The target is a FabA-like protein from Rhodococcus. The site addressed here by an antibody Fv spans several strands and their neighbouring loops.

Target sequence: MSAATPVATAIVIRPDADGAFEGSMVVDPDDPIFAGHYPGFPIYPGVCLAEVAHRVALTALGRPDIRLAEIESSRFLYPIAPGDRLLISGKAIGMRCAVDIHVAHQPQPVRAARVRLSFRSEDE

Starting Fv: VH: EVQLVQSGAEVKKPGESLKISCRGSGYDFTRSLVGWVRQMPGKGLEWMGIIILLINDKRYSPSFQGQVTISADKSINTAYLQWSSLKASDTAMYYCARLNLAYYDSDDDKFYWGQGTLVTVSS VL: DIQMTQSPSSLSASVGDRVTITCRASQSVYSDLNWYQQKPGKTPKLLIYAADSLESGVPSRFSGSGSGTDFTLTISSLQPEDFATYYCQQFLSIDNVSFGQGTKVEIK

Computed backbone of the complex, before any changes:
Amino acid sequence: MSAATPVATAIVIRPDADGAFEGSMVVDPDDPIFAGHYPGFPIYPGVCLAEVAHRVALTALGRPDIRLAEIESSRFLYPIAPGDRLLISGKAIGMRCAVDIHVAHQPQPVRAARVRLSFRSEDE
Amino acid sequence: EVQLVQSGAEVKKPGESLKISCRGSGYDFTRSLVGWVRQMPGKGLEWMGIIILLINDKRYSPSFQGQVTISADKSINTAYLQWSSLKASDTAMYYCARLNLAYYDSDDDKFYWGQGTLVTVSS
Amino acid sequence: DIQMTQSPSSLSASVGDRVTITCRASQSVYSDLNWYQQKPGKTPKLLIYAADSLESGVPSRFSGSGSGTDFTLTISSLQPEDFATYYCQQFLSIDNVSFGQGTKVEIK
């Protein structure tokens, strides 16, 4: 099995009037990444979480022809397992986006990741 | 008020076992990370490892992997650091430090520290 | 593992002096860099988080700057209570936490 695959899961976000957004996704329990990361103890890789944050930020910014300029902050606090439901929230202002990711747990969610990104236009 | 109270100072001989404790209050213990920090006499701070209390998952710094055991008892809001066989080089101050994982404080990425436990290992 | 290297290892200064301490990471830690103060026999105290954000209750003479690999803690006018050891800390993930070796600030 390949050790790396693109993030294929659909990410649903709902924007707000203030550039805030919230959304969710379910980590596909059949994602082939888990065969290589890690046998017997599957954990969703940090590179996949960074890609989730990147895709969410692009959607929230809603602008064509932009690219990542800088990761301003990146923290991974909690392992994410197959089938976990991720609660995604954040704020997009100008060319910047903050993305917070929690794992849905009873009785309350658990903080799992925080990524802050800045972008620039391809024409700049 | 967030508090972490560590067990008292220990004087031990080489080869003895030891388990020191860090008891938390004033917060959701199970939705926390608890880390351990060593400070040898006159030396700097060294990260030893961490436990994710909700899932009892332990992550050790490479230099401490296999040297100590990190554990917890959620029923009494207590994390532990344990040696099966102490060495004189284990003489140090040991701190526990807590990070909040609860949904309420997404911006609270700060460690709250216990008062420290002095461990002295000598003949 | 990310090595955090502080400079200088120690310094002597007088009350009123401007003090600058640097911290270099062996690879980018973005802006996820904290500064602590520790006095003998005491628990480390957080001064600065996220490279440049002042912790509540910390005097404004303390400031932090930098991003990526190079960071600076500045004390604009050293006070008697500032004689202590200072540590930088990075915390990128639960698998990746480390401290600098410390900088001892002593009275001249």
């Amino acid at each position: 099995m390949s050790a790396a695959t693109p993030v294929a899961t659909a990410i649903v976000i709902r924007p707000d009037a203030d550039g805030a957004f919230e959304g969710s996704m379910v980590v596909d329990p059949d994602d082939p990444i888990f065969a290589g990361h890690y046998p017997g103890f599957p954990i969703y890789p940090g590179v996949c979480l960074a890609e989730v944050a990147h895709r969410v930020a692009l959607t929230a910014l809603g602008r064509p022809d932009i690219r990542l300029a800088e990761i301003e902050s990146s923290r991974f606090l909690y392992p994410i397992a197959p089938g976990d439901r991720l609660l995604i929230s954040g704020k997009a202002i100008g060319m910047r986006c903050a993305v917070d990711i929690h794992v849905a747990h009873q009785p309350q969610p658990v903080r799992a990741a925080r990524v802050r990104l800045s972008f620039r236009s391809e024409d700049e | 008020e967030v508090q972490l109270v560590q067990s008292g100072a220990e004087v031990k001989k080489p080869g003895e076992s030891l388990k020191i404790s860090c008891r938390g209050s004033g917060y959701d213990f199970t939705r926390s990370l608890v880390g351990w920090v060593r400070q040898m006499p006159g030396k700097g701070l060294e990260w030893m490892g961490i436990i994710i209390l909700l899932i009892n998952d332990k992550r050790y710094s490479p230099s401490f992997q296999g040297q100590v055991t990190i554990s917890a008892d959620k029923s009494i809001n207590t994390a532990y650091l344990q040696w099966s066989s102490l060495k004189a080089s284990d003489t140090a101050m040991y701190y526990c430090a807590r990070l909040n994982l609860a949904y309420y404080d997404s911006d609270d990425d700060k460690f709250y520290w216990g008062q420290g436990t002095l461990v002295t290992v000598s003949s | 593992d990310i090595q955090m290297t502080q400079s200088p290892s120690s310094l002597s200064a007088s009350v009123g002096d401007r003090v600058t301490i640097t911290c270099r990471a062996s690879q980018s830690v973005y802006s996820d860099l904290n500064w602590y103060q520790q006095k003998p026999g005491k628990t480390p105290k957080l001064l600065i988080y996220a490279a440049d954000s002042l912790e509540s209750g910390v005097p404004s003479r303390f400031s932090g700057s930098g991003s990526g690999t190079d960071f600076t803690l500045t004390i604009s006018s050293l006070q008697p209570e500032d004689f202590a050891t200072y540590y930088c800390q990075q915390f990128l993930s639960i698998d990746n936490v480390s401290f600098g070796q410390g900088t001892k600030v002593e009275i001249k």

All structures and outcomes here are computed, not measured. Residues are numbered sequentially along each chain, without an antibody scheme. Each design is built on and compared with the best so far, called the incumbent.

Design 1 is light-chain Ser31Ala + Asp32Lys. Ser31 pairs backbones with target Glu72; Asp32 hydrogen-bonds to target Ser73 and Ser74 and forms salt bridges with Arg75 and Arg114. Would you predict a stronger or weaker binder?

Result: Far weaker in prediction, with no reliable binding pose. Lysine probably repels the arginines, though the mutations are not tested separately.

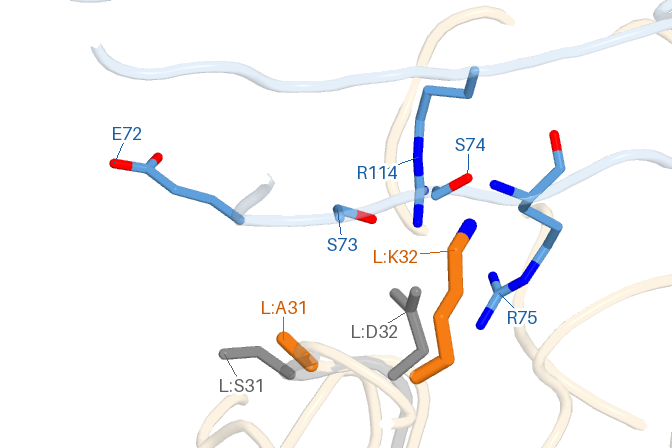
Light-chain Ser31Ala + Asp32Lys is overlaid on the earlier pose near target Glu72, Arg75 and Arg114, with old side chains gray, new ones orange and target residues blue. Throughout, dashed lines are the polar contacts of just the one model drawn; only those that persist from model to model count as bonds in the text.

Design 2 is heavy-chain Asp105Asn, at a residue that grazes target Arg111. Does it raise, lower or preserve predicted binding?

Result: It roughly preserves it, and the incumbent stays. Asparagine makes no lasting contact, so this charge seems dispensable.

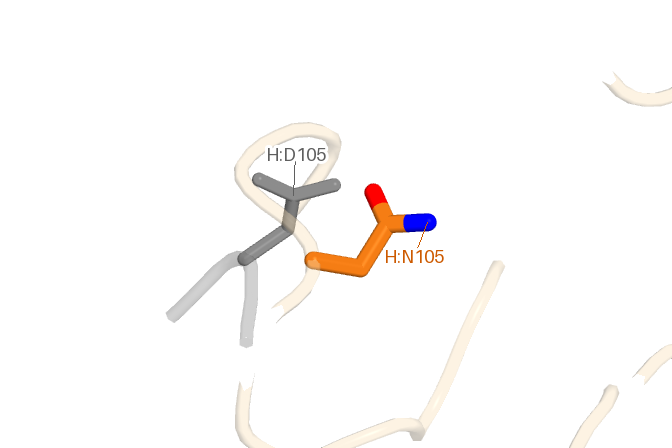
Heavy-chain Asp105Asn is shown, with no target residue near enough to draw.

Design 3 is heavy-chain Ser106Ile + light-chain Phe91Tyr. The Ser106 backbone hydrogen-bonds to target Arg111; Phe91 lies against target Arg75 and Leu77 and bonds to Arg75 through its backbone. Is predicted binding worse than the incumbent's?

Result: Yes, far worse, and no dependable pose emerges. Either isoleucine's bulk or a hydroxyl in a snug spot could be responsible.

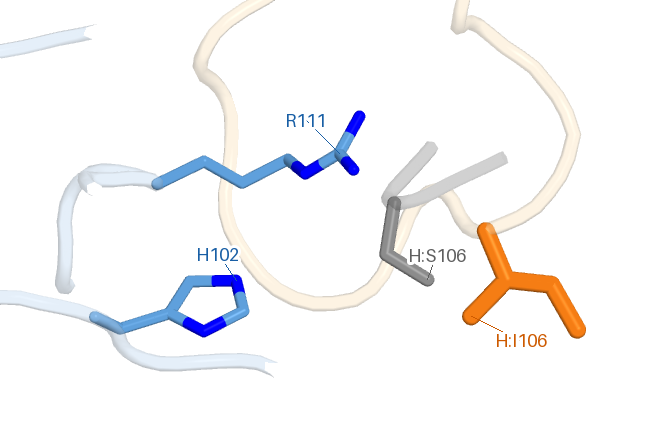
Heavy-chain Ser106Ile appears with target His102 and Arg111.

Design 4 is heavy-chain Asp57Leu, in CDR-H2, where aspartate only brushes target Phe41 and Pro79. Would you expect stronger or weaker binding?

Result: Stronger, as predicted, and this becomes the incumbent. Leucine rests on Pro79, which heavy-chain Ile52 relinquishes. A hydrocarbon side chain likely suits this nonpolar patch better than a carboxylate, which prefers water.

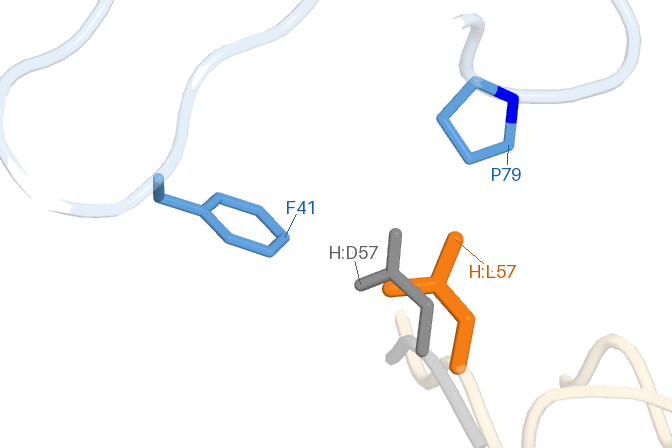
Heavy-chain Asp57Leu appears with target Phe41 and Pro79.

Design 5 is heavy-chain Ala102Ser + light-chain Leu92Ile. Ala102 skims target Gln108, Pro109 and Arg111; Leu92 pairs backbones with target Phe76. Does predicted binding rise, fall or hold?

Result: It falls. Serine makes only faint contact and isoleucine keeps the backbone bond, so the contacts do not explain the loss.

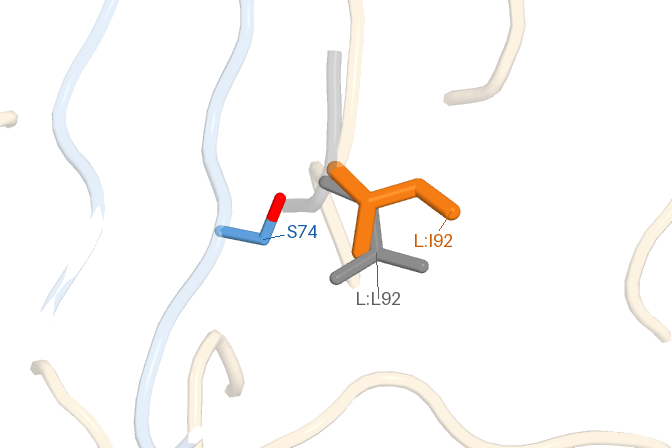
Light-chain Leu92Ile appears with target Ser74.

Design 6 is heavy-chain Leu54Phe. In the incumbent, this leucine lightly touches target Tyr78 and Val110. Is the variant predicted to bind worse?

Result: Yes, worse, although phenylalanine settles against target Tyr78 and His105. Added contact need not mean better fit, and the rigid ring may be awkward here.

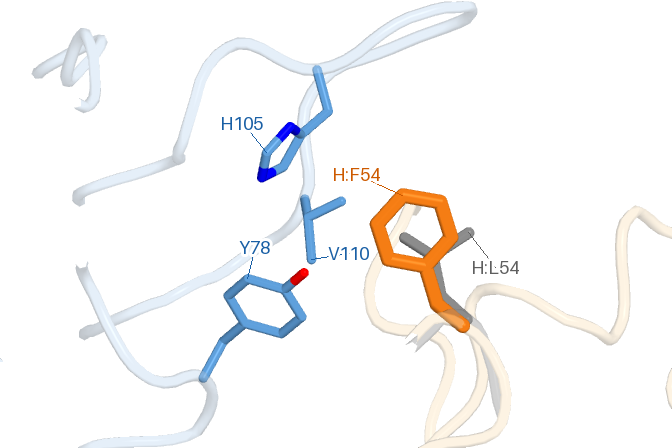
Heavy-chain Leu54Phe appears with target Tyr78, His105 and Val110.

Design 7 is light-chain Leu92Tyr, at the CDR-L3 residue whose backbone pairs with target Phe76. Would you predict a stronger or weaker binder?

Result: Far weaker in prediction, with no trustworthy pose. A large ring plausibly prevents the close approach that backbone pairing needs.

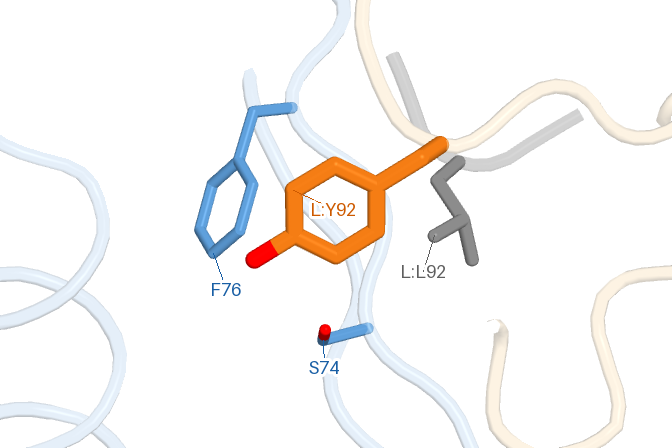
Light-chain Leu92Tyr appears with target Ser74 and Phe76.

Design 8 is light-chain Tyr30Phe + Asp32Asn, in CDR-L1. Tyr30 leans on target Ile71 and Ser74; Asp32 bonds to target Ser73 and Ser74 and pairs its charge with Arg75. Does this raise, lower or preserve predicted binding?

Result: It lowers it sharply, leaving the pose uncertain. Both mutations conserve shape, which suggests that the hydroxyl, the charge or both matter.

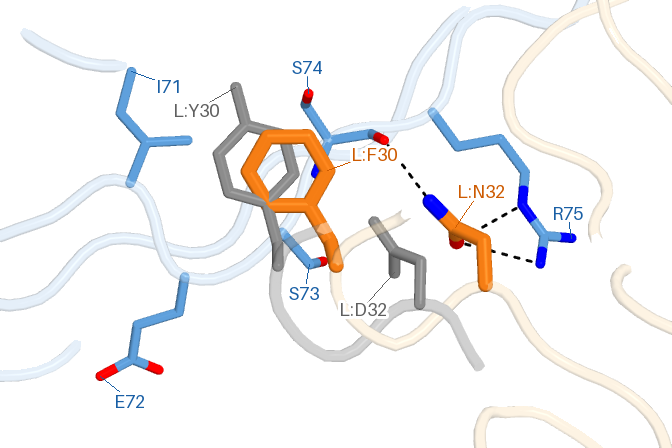
Light-chain Tyr30Phe + Asp32Asn appears with target Ile71 through Arg75.

Design 9 is light-chain Asp32Asn + Leu92Ile, changing the salt-bridge partner of target Arg75 and a backbone partner of target Phe76. Is predicted binding worse than the incumbent's?

Result: Yes, worse. Asparagine hydrogen-bonds to target Ser74 and Arg75 but cannot form a salt bridge. Heavy-chain Asp108 gains one with Arg75, while heavy-chain Asn100 and Asp109 lose their bonds to target Arg111. Removing the charge may unsettle this network, though Leu92Ile could contribute.

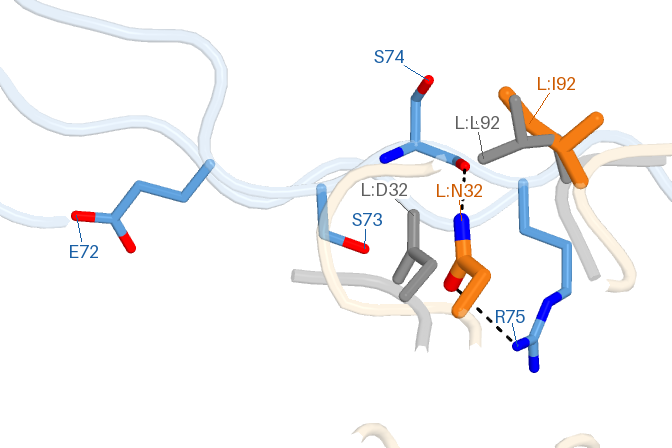
Light-chain Asp32Asn + Leu92Ile appears with target Glu72 through Arg75.

Design 10 is heavy-chain Leu101Met + Asp107Glu, in CDR-H3. Leu101 nestles against target Leu77 and Val110 and pairs backbones with Arg111. Asp107 forms a salt bridge with target Arg116, near the like-charged target Asp100. Would you expect stronger or weaker binding?

Result: Much weaker, by prediction. Methionine keeps leucine's contacts and adds target Tyr78, but glutamate loses the salt bridge, and heavy-chain Arg31 leaves Val110. The lost bridge or methionine's greater flexibility might account for the drop.

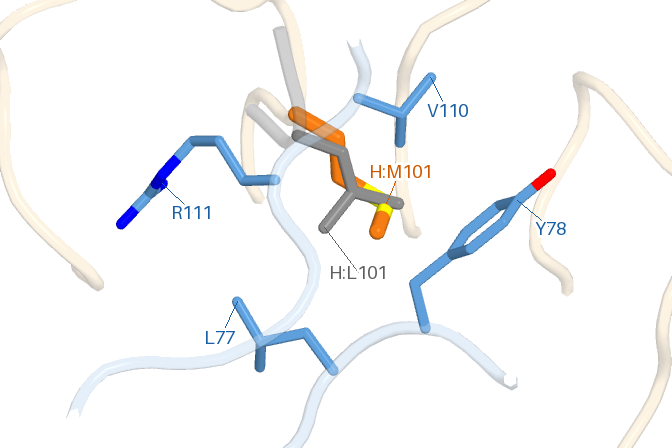
Heavy-chain Leu101Met appears with target Leu77, Tyr78, Val110 and Arg111.

Design 11 is heavy-chain Leu99Ile, at a residue resting on target Leu77. Does predicted binding rise, fall or hold?

Result: It roughly holds, and the incumbent stays. Isoleucine gives up Leu77 and merely grazes target Arg111, so that particular contact appears to count for little.

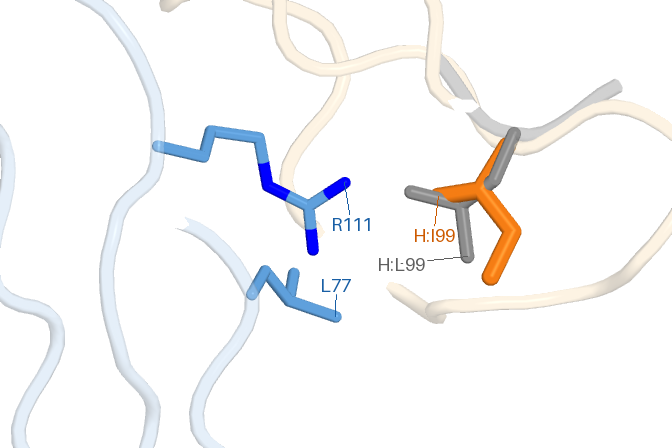
Heavy-chain Leu99Ile appears with target Leu77 and Arg111.

Design 12 is heavy-chain Tyr104Glu + light-chain Leu92Ile. Tyr104 has no consistent contact in the incumbent; Leu92 pairs with the target Phe76 backbone. Is the variant predicted to bind worse?

Result: Yes, worse. Glutamate finds no partner and the backbone pairing survives, but heavy-chain Asn100 loses its bond to target Arg111. Leu92Ile recurs in losing designs, so branching near the backbone may be unfavorable, although it is never tested alone.

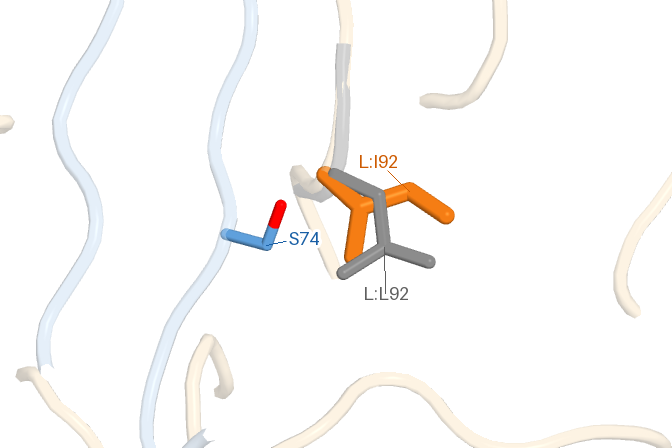
Light-chain Leu92Ile appears with target Ser74.

Design 13 is heavy-chain Ala102Ile + light-chain Ser31Leu. Ala102 brushes target Gln108, Pro109 and Arg111; Ser31 pairs backbones with target Glu72. Would you predict a stronger or weaker binder?

Result: Far weaker in prediction. Leucine presses on Glu72 without the backbone bond, isoleucine gains no firm contact, and heavy-chain Arg31 leaves target Val110. One or both positions probably need a small residue.

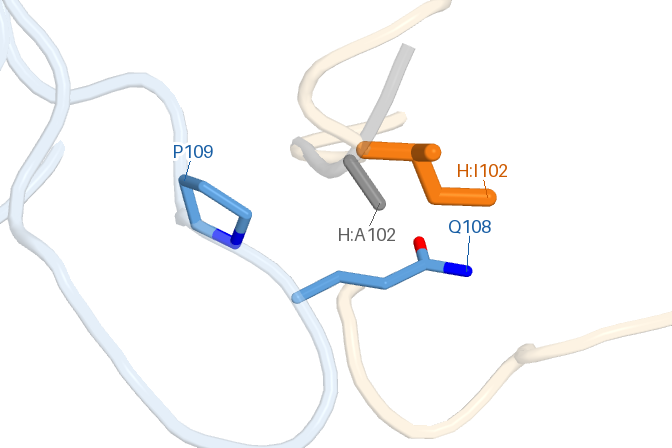
Heavy-chain Ala102Ile appears with target Gln108 and Pro109.

Design 14 is heavy-chain Leu101Trp + Ala102Asp. Leu101 engages target Leu77, Val110 and the Arg111 backbone, while Ala102 skims the adjoining loop. Does this raise, lower or preserve predicted binding?

Result: It lowers it greatly, and no convincing pose remains. Tryptophan may be too large, or aspartate may bring an unpaired charge to the interface.

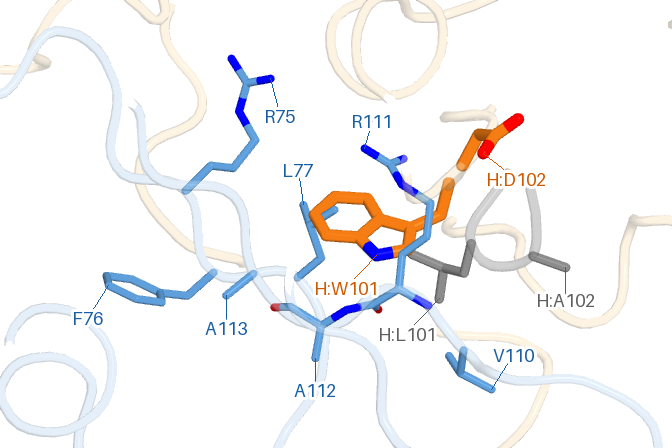
Heavy-chain Leu101Trp + Ala102Asp is overlaid on the earlier pose near target Leu77, Val110 and Arg111.

Design 15 is heavy-chain Arg31Tyr + Ala102Ser. Arg31, in CDR-H1, hydrogen-bonds to the backbone of target Gln106 and Gln108 and lies against Gln108 and Val110; Ala102 grazes the same loop. Is predicted binding worse than the incumbent's?

Result: No, it is better, and both mutations join Asp57Leu in the incumbent. Tyrosine keeps arginine's contacts and adds target Pro107. Ser102 and the heavy-chain Tyr103 backbone now hydrogen-bond to Gln108. Aromatic rings sit well on proline and serine offers a hydroxyl with little bulk, so either mutation may help.

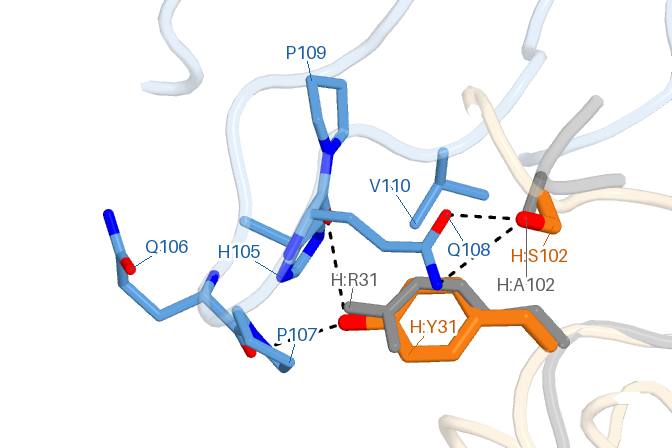
Heavy-chain Arg31Tyr + Ala102Ser appears with target His105 through Val110.

Design 16 is heavy-chain Leu54Phe + Asp107Pro. Leu54 now rests on target Tyr78 and His105, and Asp107 has no lasting contact. Would you expect stronger or weaker binding?

Result: Weaker, by prediction. Phenylalanine trades Tyr78 for target Val110, proline meets target Arg111, and heavy-chain Tyr31 loses its bond to the target Gln108 backbone. This fits the earlier loss with Leu54Phe alone, though proline may contribute.

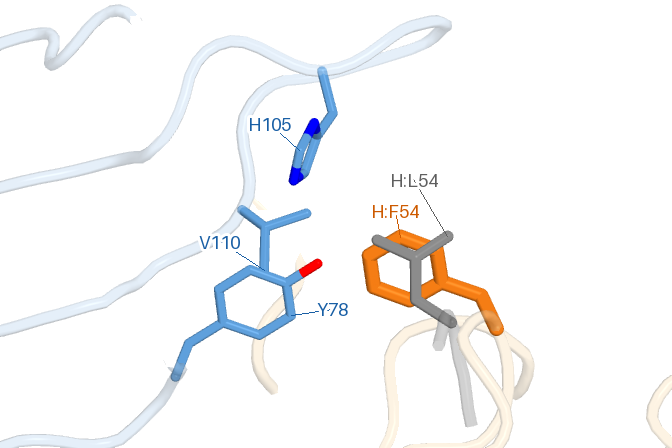
Heavy-chain Leu54Phe appears with target Tyr78, His105 and Val110.

Design 17 is heavy-chain Tyr104Lys + light-chain Asn96Ser. Tyr104 now leans on target Gln108, while Asn96 has no regular target partner. Does predicted binding rise, fall or hold?

Result: It rises, and this becomes the incumbent. Lysine only brushes Gln108, serine finds no partner, and heavy-chain Tyr103 loses its bond to Gln108. The contacts leave the gain unexplained.

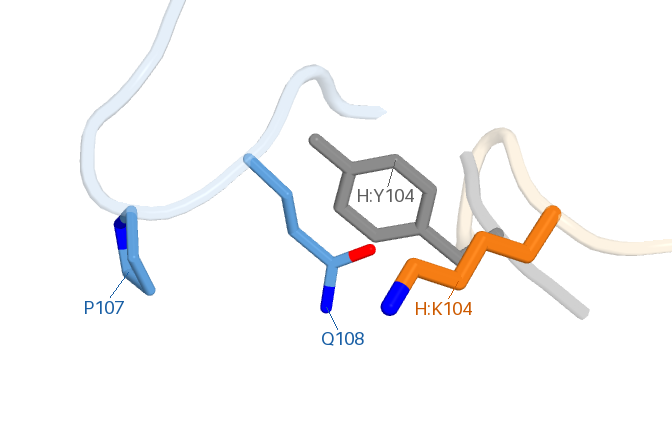
Heavy-chain Tyr104Lys appears with target Pro107 and Gln108.

The best design overall is design 17, carrying heavy-chain Arg31Tyr + Asp57Leu + Ala102Ser + Tyr104Lys and light-chain Asn96Ser. It is predicted to bind far better than the start, with a confidently modelled interface.

Final Fv: VH: EVQLVQSGAEVKKPGESLKISCRGSGYDFTYSLVGWVRQMPGKGLEWMGIIILLINLKRYSPSFQGQVTISADKSINTAYLQWSSLKASDTAMYYCARLNLSYKDSDDDKFYWGQGTLVTVSS VL: DIQMTQSPSSLSASVGDRVTITCRASQSVYSDLNWYQQKPGKTPKLLIYAADSLESGVPSRFSGSGSGTDFTLTISSLQPEDFATYYCQQFLSIDSVSFGQGTKVEIK

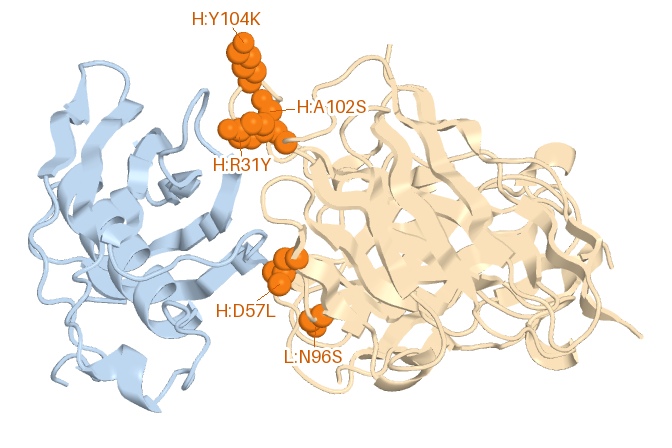
The final complex shows the target in pale blue, the binder in pale orange and the mutated side chains as orange spheres.

Along target Glu72 to Phe76, the predictions favor backbone pairing by light-chain Ser31, Leu92 and Ile94, flanked by the rings of light-chain Tyr30 and Phe91. They favor acids facing the target's arginines: light-chain Asp32 at Arg75, and heavy-chain Asp109, never varied, at Arg75, Arg111 and Arg114.

Over target Leu77, Tyr78, Pro79 and Val110, they favor medium-sized aliphatic side chains, notably leucines at heavy-chain 54, 57 and 101. At the target's Gln106 to Gln108 loop, they favor heavy-chain Tyr31 together with a small, polar Ser102. Heavy-chain 99 and 105 tolerate conservative changes.

The predictions argue against phenylalanine at heavy-chain 54 and tyrosine at light-chain 92. Less certainly, because the evidence comes from paired mutations, they disfavor removing the charge at light-chain 32, isoleucine at light-chain 92, and added bulk at light-chain 31 or heavy-chain 101 and 102.